# Fitting a minibinder to a strand edge of AlpA

An exposed β-strand edge poses a double chemical problem: its backbone offers hydrogen bonds with strict geometry, while the side chains around it form an uneven surface, part hydrophobic and part polar. Here that edge belonged to AlpA, a predicted DNA-binding transcriptional regulator from Parafrankia.

Target sequence: MKDDPAENSPGDSPEQAPVQLSSVGYVMHALGVSRTRAYYITDRHVGEKAFPLPFGVLYQGAGDTDRKHARVWLRSDVDAWLDRHHAGWRDTVDT

Starting minibinder, 87 residues: MSEERMVDQGVNALEEAEKEPRPTMIALILIIMDQLKRNFPEKEGIRILKRILKKAGATEKQIKKYLENYEFAEKNGYYVKFLKKLQ

Here is the predicted structure of the unmutated complex.
């Protein structure tokens, strides 16, 4: 049940739940597509079907060139994108 | 909020990640540990991470491997750059 008393003290942030996250693997599972296809989908940066910006990106290094290794998205951003462009996706996932 | 809620959310994230390549697993572990460290000392956070991994179905051998991945990431300068704020 949703019991959300929002008024906790000001300078002390209320306890925050961990954010639900997703990855390319989540997209693979949600759409039933290959890893290659999921990378193609998640690499769209422009147009009607541009995929959401990541929540976070894994890097290695702090020197001249950091290498990107993985992207992670907020679950809510990916779900919203799926709802908009792949209506009915939840029925196939059966969560 | 509680350790139990963090365990449930971590298990959910890791169950979906079991088919992920190693860098994605490292990213998820670092994010989970970042959240755990906000609520617990690091030693307690590591204990809770082990609990998450076990509840997600990892064997003792797999748990050792995932903890080695965490140590590897710490030693080799892996980090997560957050592009959005946590709320």
């Amino acid at each position: 049940m949703k019991d959300d008393p929002a008024e906790n003290s000001p300078g002390d942030s209320p306890e925050q739940a961990p954010v639900q996250l997703s990855s390319v693997g989540y997209v693979m599972h949600a759409l039933g597509v290959s890893r290659t296809r999921a990378y193609y989908i998640t690499d769209r940066h422009v147009g009607e079907k541009a995929f959401p910006l990541p929540f976070g990106v894994l890097y290695q290094g702090a020197g001249d060139t950091d290498r990107k290794h993985a992207r992670v998205w907020l679950r809510s951003d990916v779900d919203a994108w799926l709802d908009r462009h792949h209506a009915g996706w939840r029925d196939t996932v059966d969560t | 909020m509680s350790e139990e809620r963090m365990v449930d959310q971590g298990v959910n994230a890791l169950e979906e990640a079991e088919k992920e390549p190693r860098p994605t697993m490292i990213a998820l572990i670092l994010i989970i540990m970042d959240q755990l460290k906000r609520n617990f000392p690091e030693k307690e956070g590591i204990r809770i991470l082990k609990r998450i991994l076990k509840k997600a179905g990892a064997t003792e051998k797999q748990i050792k491997k995932y903890l080695e991945n965490y140590e590897f990431a710490e030693k080799n300068g892996y980090y997560v750059k957050f592009l959005k704020k946590l709320q």

The binder paired its strand with target F55 to Y59 and laid its first two helices on the adjoining surface. All structures and binding effects were computed, and none was tested experimentally. Mutations always refer to the binder.

## Trial 1: L28Y

L28, in helix 2, rested against target L21 and V72. Tyrosine there was predicted to be strongly deleterious, leaving no reliable binding pose. The larger ring probably did not fit the space that leucine occupied.

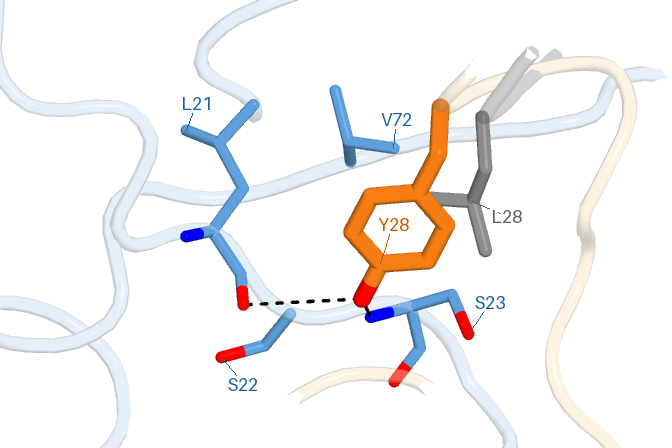
L28Y near target L21 and V72, with the old side chain gray, the new one orange and target residues blue. Only one of the repeated predictions is pictured each time, with dashes for its possible hydrogen bonds; the text goes by what most predictions agree on, which may be fewer bonds.

## Trial 2: A27L and L28Y

The same tyrosine was paired with leucine at neighboring A27, which had touched only target L58. The pair was predicted to bind worse than the starting design. L27 added target A70, R71 and V72, while Y28 met target L21 and S22 and hydrogen-bonded to the S23 backbone. The binder shifted, perhaps to accommodate the ring, and its I26 left target L58.

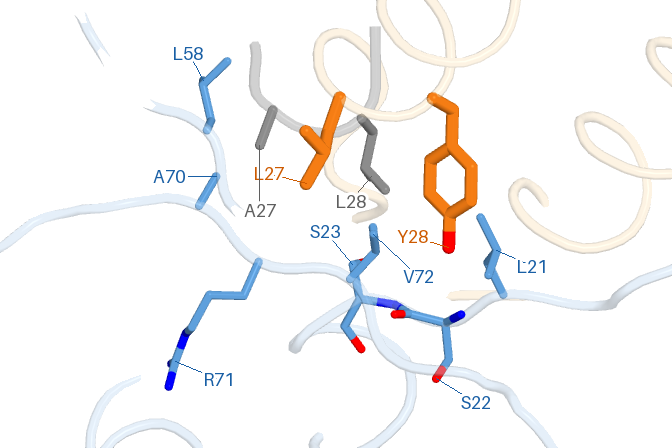
A27L and L28Y beside target L21, S23, L58 and V72.

## Trial 3: A27L

Next, A27L alone enlarged the helix 2 side chain facing target L58. It was computed to be strongly favorable and entered the working design. Leucine spanned target G56 to L58 and A70 to V72, apparently filling space across two strands that alanine could not reach. Binder E15 also gained a hydrogen bond to target Q20, although binder I31 and V80 lost packing.

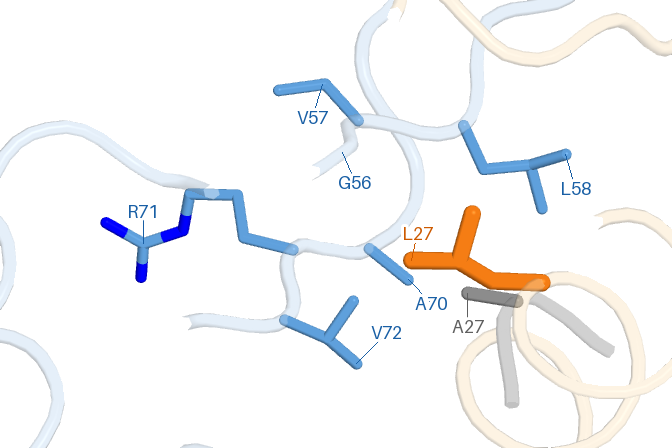
A27L against target G56 to L58 and A70 to V72.

## Trial 4: K81L

K81, in the binder strand, paired its backbone with target V57 and lay against Y59. Leucine was expected to hurt considerably. Both interactions survived, so the local contacts did not explain the result, though binder Q9, E15 and P23 lost contacts farther away.

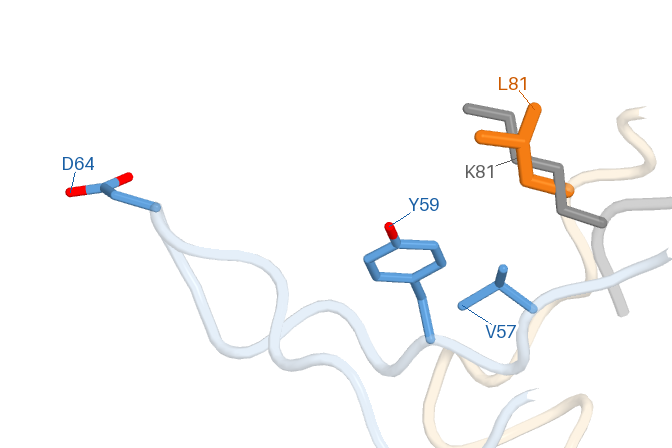
K81L with target V57, Y59 and D64.

## Trial 5: P21D and K81F

Phenylalanine replaced K81 beside target V57 and Y59, and aspartate replaced loop residue P21, which leaned on target R35. The combination was computed to be unfavorable. F81 kept the strand contacts, D21 only grazed target R35 and Y39, and binder L27 lost target G56. Both K81 mutations removed a positive charge near target D64, a possible but unproven common cause.

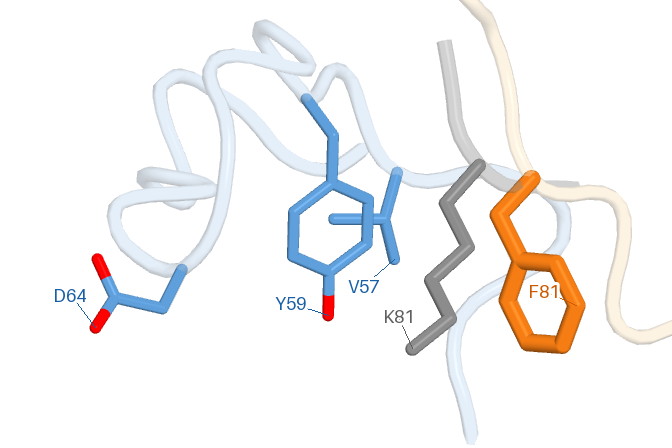
K81F with target V57, Y59 and D64.

## Trial 6: Y78F, Y79K and F82A

Three strand aromatics changed together. Y78 had contacted target L58, Q60 and H69; Y79 had paired with target Y59 and hydrogen-bonded to D66; F82 had touched target F55. The variant was predicted to bind much worse and could not be placed reliably. Lost aromatic packing was a plausible cause, but no single mutation could be blamed.

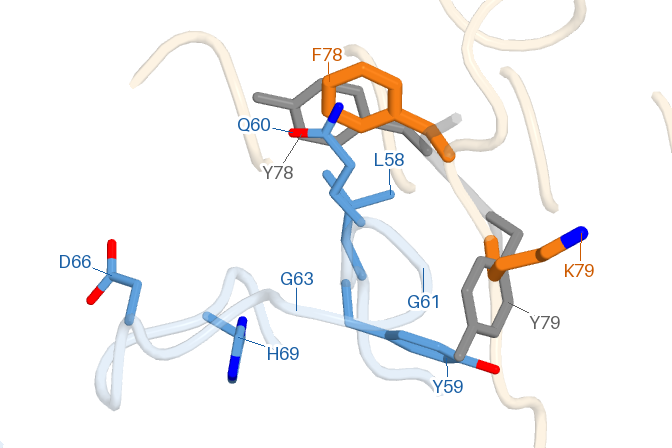
Y78F and Y79K among target L58, Y59, Q60, D66 and H69.

## Trial 7: Q9W and P23Y

Q9 in helix 1 touched target P18, and P23 in helix 2 touched target H69. Making both aromatic was predicted to be deleterious. W9 added a hydrogen bond to the target V19 backbone and Y23 reached target L58, but binder E15 and E20 lost hydrogen bonds. Binder K19 also approached target R75, so charge repulsion may have helped outweigh the gains.

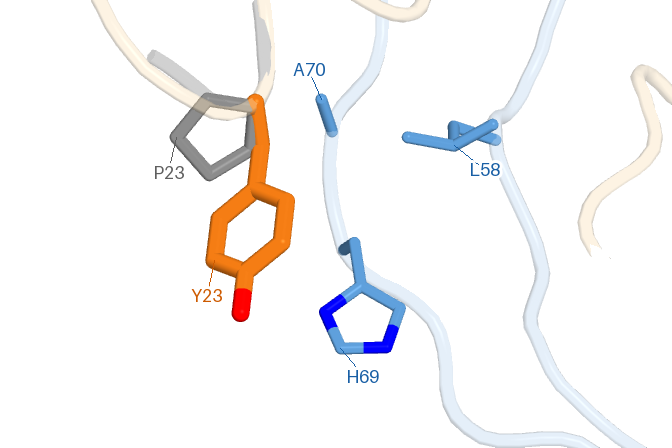
P23Y beside target L58, H69 and A70.

## Trial 8: E15M and Y79S

Binder E15, in helix 1, hydrogen-bonded to target Q20, while strand residue Y79 engaged target Y59 and D66. Replacing them with methionine and serine was expected to hurt badly, and no dependable pose emerged. As in trial 6, losing the Y79 ring was a suspect, though it was never tested alone.

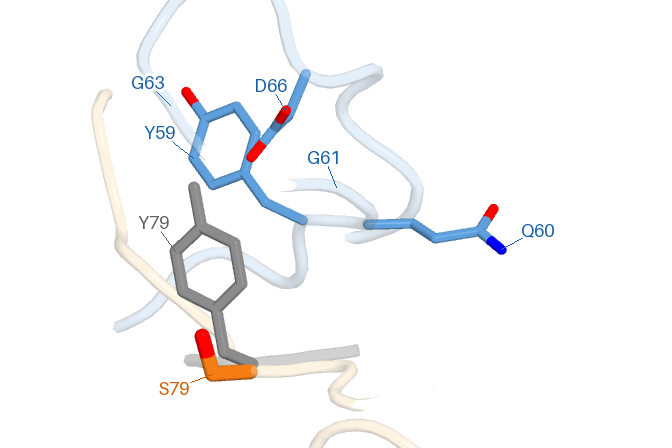
Y79S overlaid on the earlier pose, near target Y59 and D66.

## Trial 9: L49A, L67E and Q87N

L49 in helix 3 and L67 in helix 4 had no persistent target contacts, and terminal Q87 merely brushed target Q16. Together, the mutations were predicted to be beneficial, and all three joined the working design. A49 and E67 stayed off the interface, and N87 grazed target E15. Binder R5 and I31 gained packing on target A17 and L21, respectively, while other contacts disappeared. The benefit may have been indirect; the contacts offered no clear explanation.

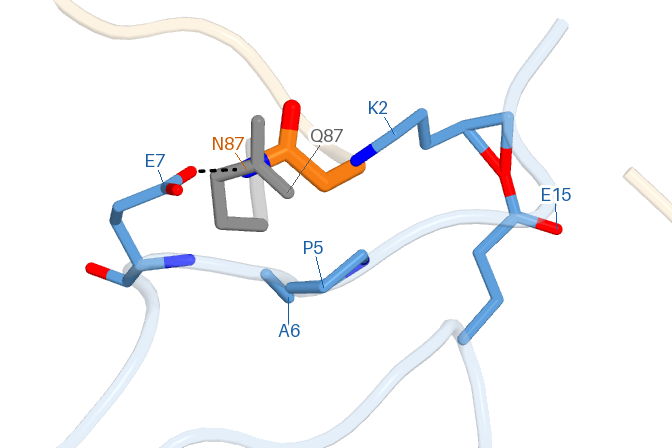
Q87N near target P5, A6, E7 and E15.

## Trial 10: P23K

Lysine replaced the helix 2 proline that sat against target H69. This was computed to be highly unfavorable. K23 found no lasting partner, the binder moved, and its E20 lost a salt bridge to target R35. Proline's rigid ring may have set the local backbone geometry, something neither lysine nor the earlier tyrosine could reproduce.

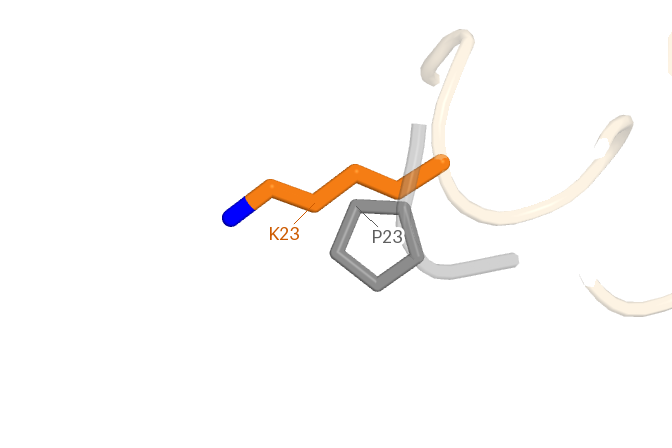
P23K, with the old binder superimposed on the new pose.

## Trial 11: Q9V and E20F

Binder Q9 now touched target P18 and V19. Loop residue E20 hydrogen-bonded to target S23 and the G25 backbone, besides pairing with R35. The double mutant was predicted to bind worse. V9 retained only target V19, and F20 lay on target S23 and G25 without the polar bonds. Losing those bonds probably contributed, although the mutations were not separated.

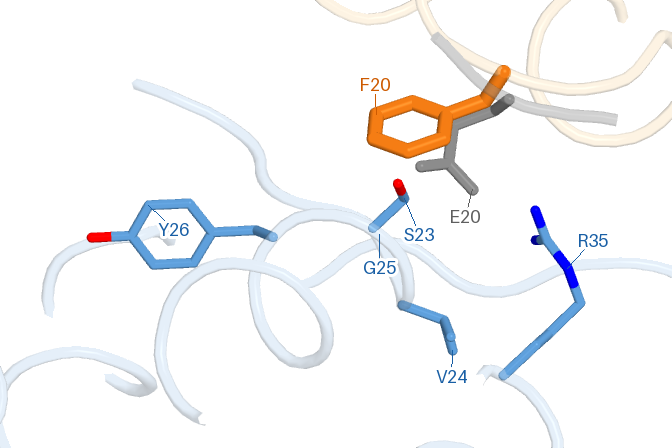
E20F beside target S23, G25 and R35.

## Trial 12: I46K

I46, in helix 3, had no regular partner on the target. Lysine was predicted to be neutral and was not kept. It too stayed off the interface, which likely explained the indifference, though binder R5 gained a hydrogen bond to the target Q16 backbone.

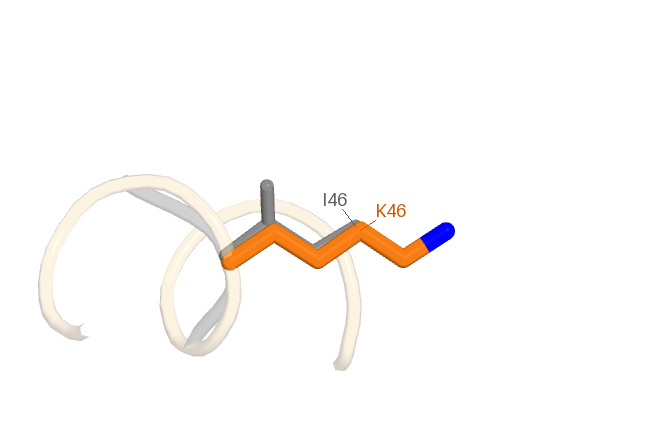
I46K, with the old binder superimposed on the new pose.

## Trial 13: E20W

Tryptophan replaced the loop glutamate that linked target S23, G25 and R35. It was predicted to be severely deleterious, with no trustworthy pose. A bulky indole presumably could neither fit this polar spot nor accept hydrogen bonds as the carboxylate had.

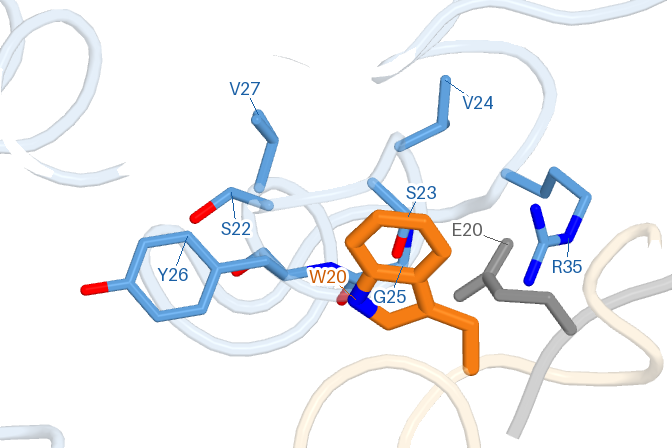
E20W overlaid on the earlier pose, near target S23, G25 and R35.

## Trial 14: E20N

Asparagine put a shorter, uncharged side chain in place of the glutamate contacting target S23, G25 and R35. Predicted binding was about the same, and the working design retained E20. N20 preserved both hydrogen bonds without the salt bridge, suggesting that those bonds mattered more than the charge.

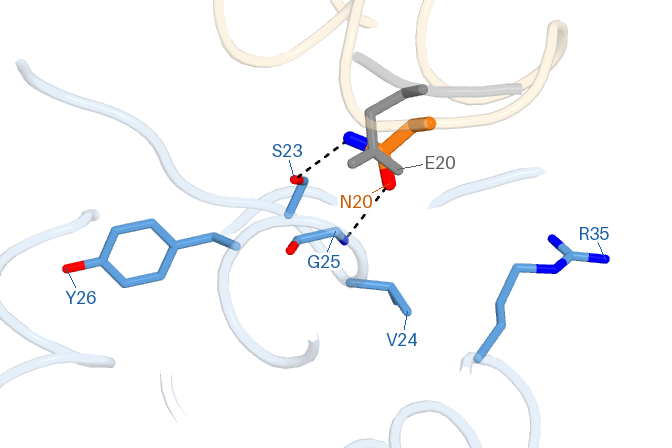
E20N beside target S23, G25 and R35.

## Trial 15: Q9L and N12Q

In helix 1, Q9 contacted target P18 and V19, while N12 touched target Q20 and hydrogen-bonded to the L21 backbone. The two mutations were expected to help, and both entered the working design. L9 settled against target V19 and L21, and Q12 kept asparagine's contacts. Leucine plausibly suited that hydrophobic pair, which the earlier valine had not spanned, but its contribution was not isolated.

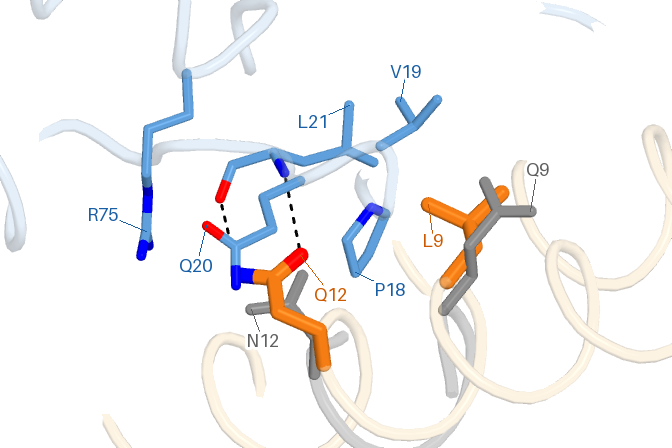
Q9L and N12Q along target P18, V19, Q20 and L21.

## Trial 16: Q12T

Threonine replaced the new Q12, which contacted target Q20 and the L21 backbone. The mutation was computed to be neutral and was not carried forward. T12 still touched target Q20 but lost the backbone hydrogen bond. Either that bond mattered little, or gains such as one between binder D8 and target Q20 compensated.

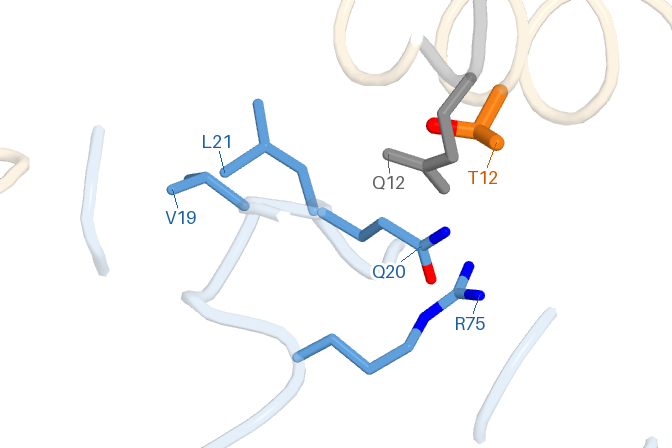
Q12T near target V19, Q20 and L21.

## Trial 17: G77S

G77, in the loop leading into the binder strand, made a backbone hydrogen bond with target G61. The serine variant was predicted to bind far worse, and its placement was uncertain. Glycine may have allowed a backbone conformation or close approach that even a small side chain obstructed.

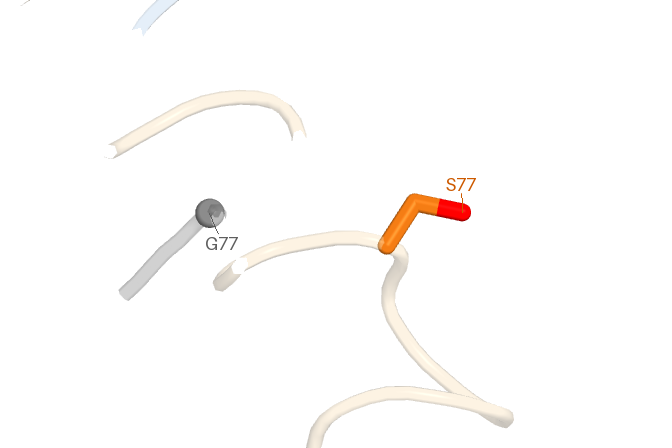
G77S overlaid on the earlier pose.

## Trial 18: E20K and I26T

Loop residue E20 engaged target S23, G25 and R35, and I26 in helix 2 rested on target L58. Introducing lysine and threonine was computed to be very unfavorable, yielding no credible pose. Lysine could not accept glutamate's hydrogen bonds and might have repelled target R35, while threonine offered less hydrophobic surface. Either could have been responsible.

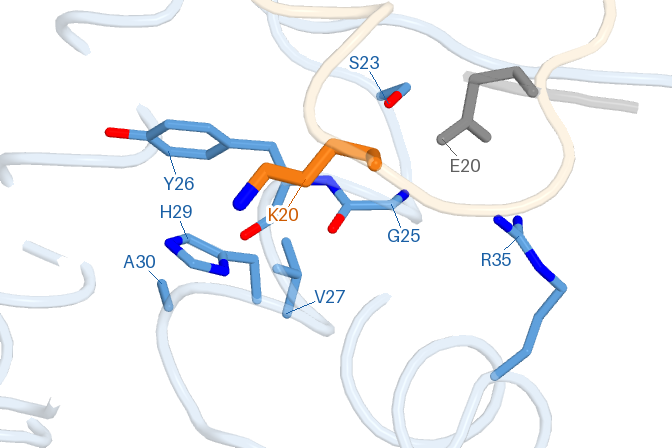
E20K overlaid on the earlier pose, near target S23, G25 and R35.

## Trial 19: N87V

Terminal N87 by now had no sustained target contact. Valine was expected to make little difference and was not adopted. It only skimmed target Q16 and V19, probably too lightly for its hydrophobicity to count.

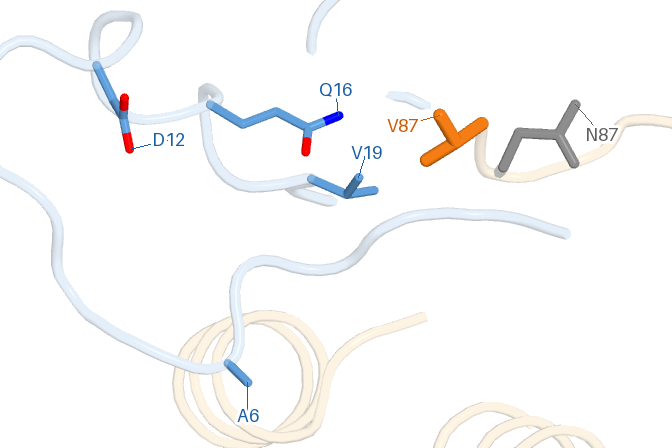
N87V near target Q16 and V19.

## The resulting design

The best design came from trial 15 and carried Q9L, N12Q, A27L, L49A, L67E and Q87N. It was predicted to bind far better than the start, with a confidently modeled interface.

Final sequence: MSEERMVDLGVQALEEAEKEPRPTMILLILIIMDQLKRNFPEKEGIRIAKRILKKAGATEKQIKKYEENYEFAEKNGYYVKFLKKLN

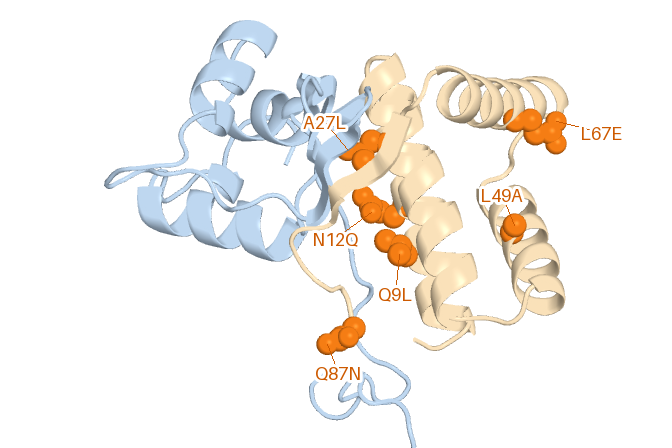
The final complex, with the target pale blue, the binder pale orange and side chains differing from the start as orange spheres.

## What the predictions favored against AlpA

The predictions favored a binder strand paired with target F55, V57 and Y59, entered through glycine at binder position 77 and retaining K81 and the aromatics Y78, Y79 and F82. Beside it, they favored aliphatic packing: binder L27 across target L58 and V72, the one gain traced to a single mutation, with L28 on target L21 and V72 and L9 on target V19 and L21. Binder position 23 did best as proline, and position 20 as a modestly sized hydrogen-bond acceptor, glutamate or asparagine, facing target S23 and G25.

On the binder, the predictions argued directly against tyrosine at 28, tryptophan at 20, lysine at 23, serine at 77 and leucine at 81. They also discouraged stripping the strand's aromatic rings, although that evidence came only from combined mutations.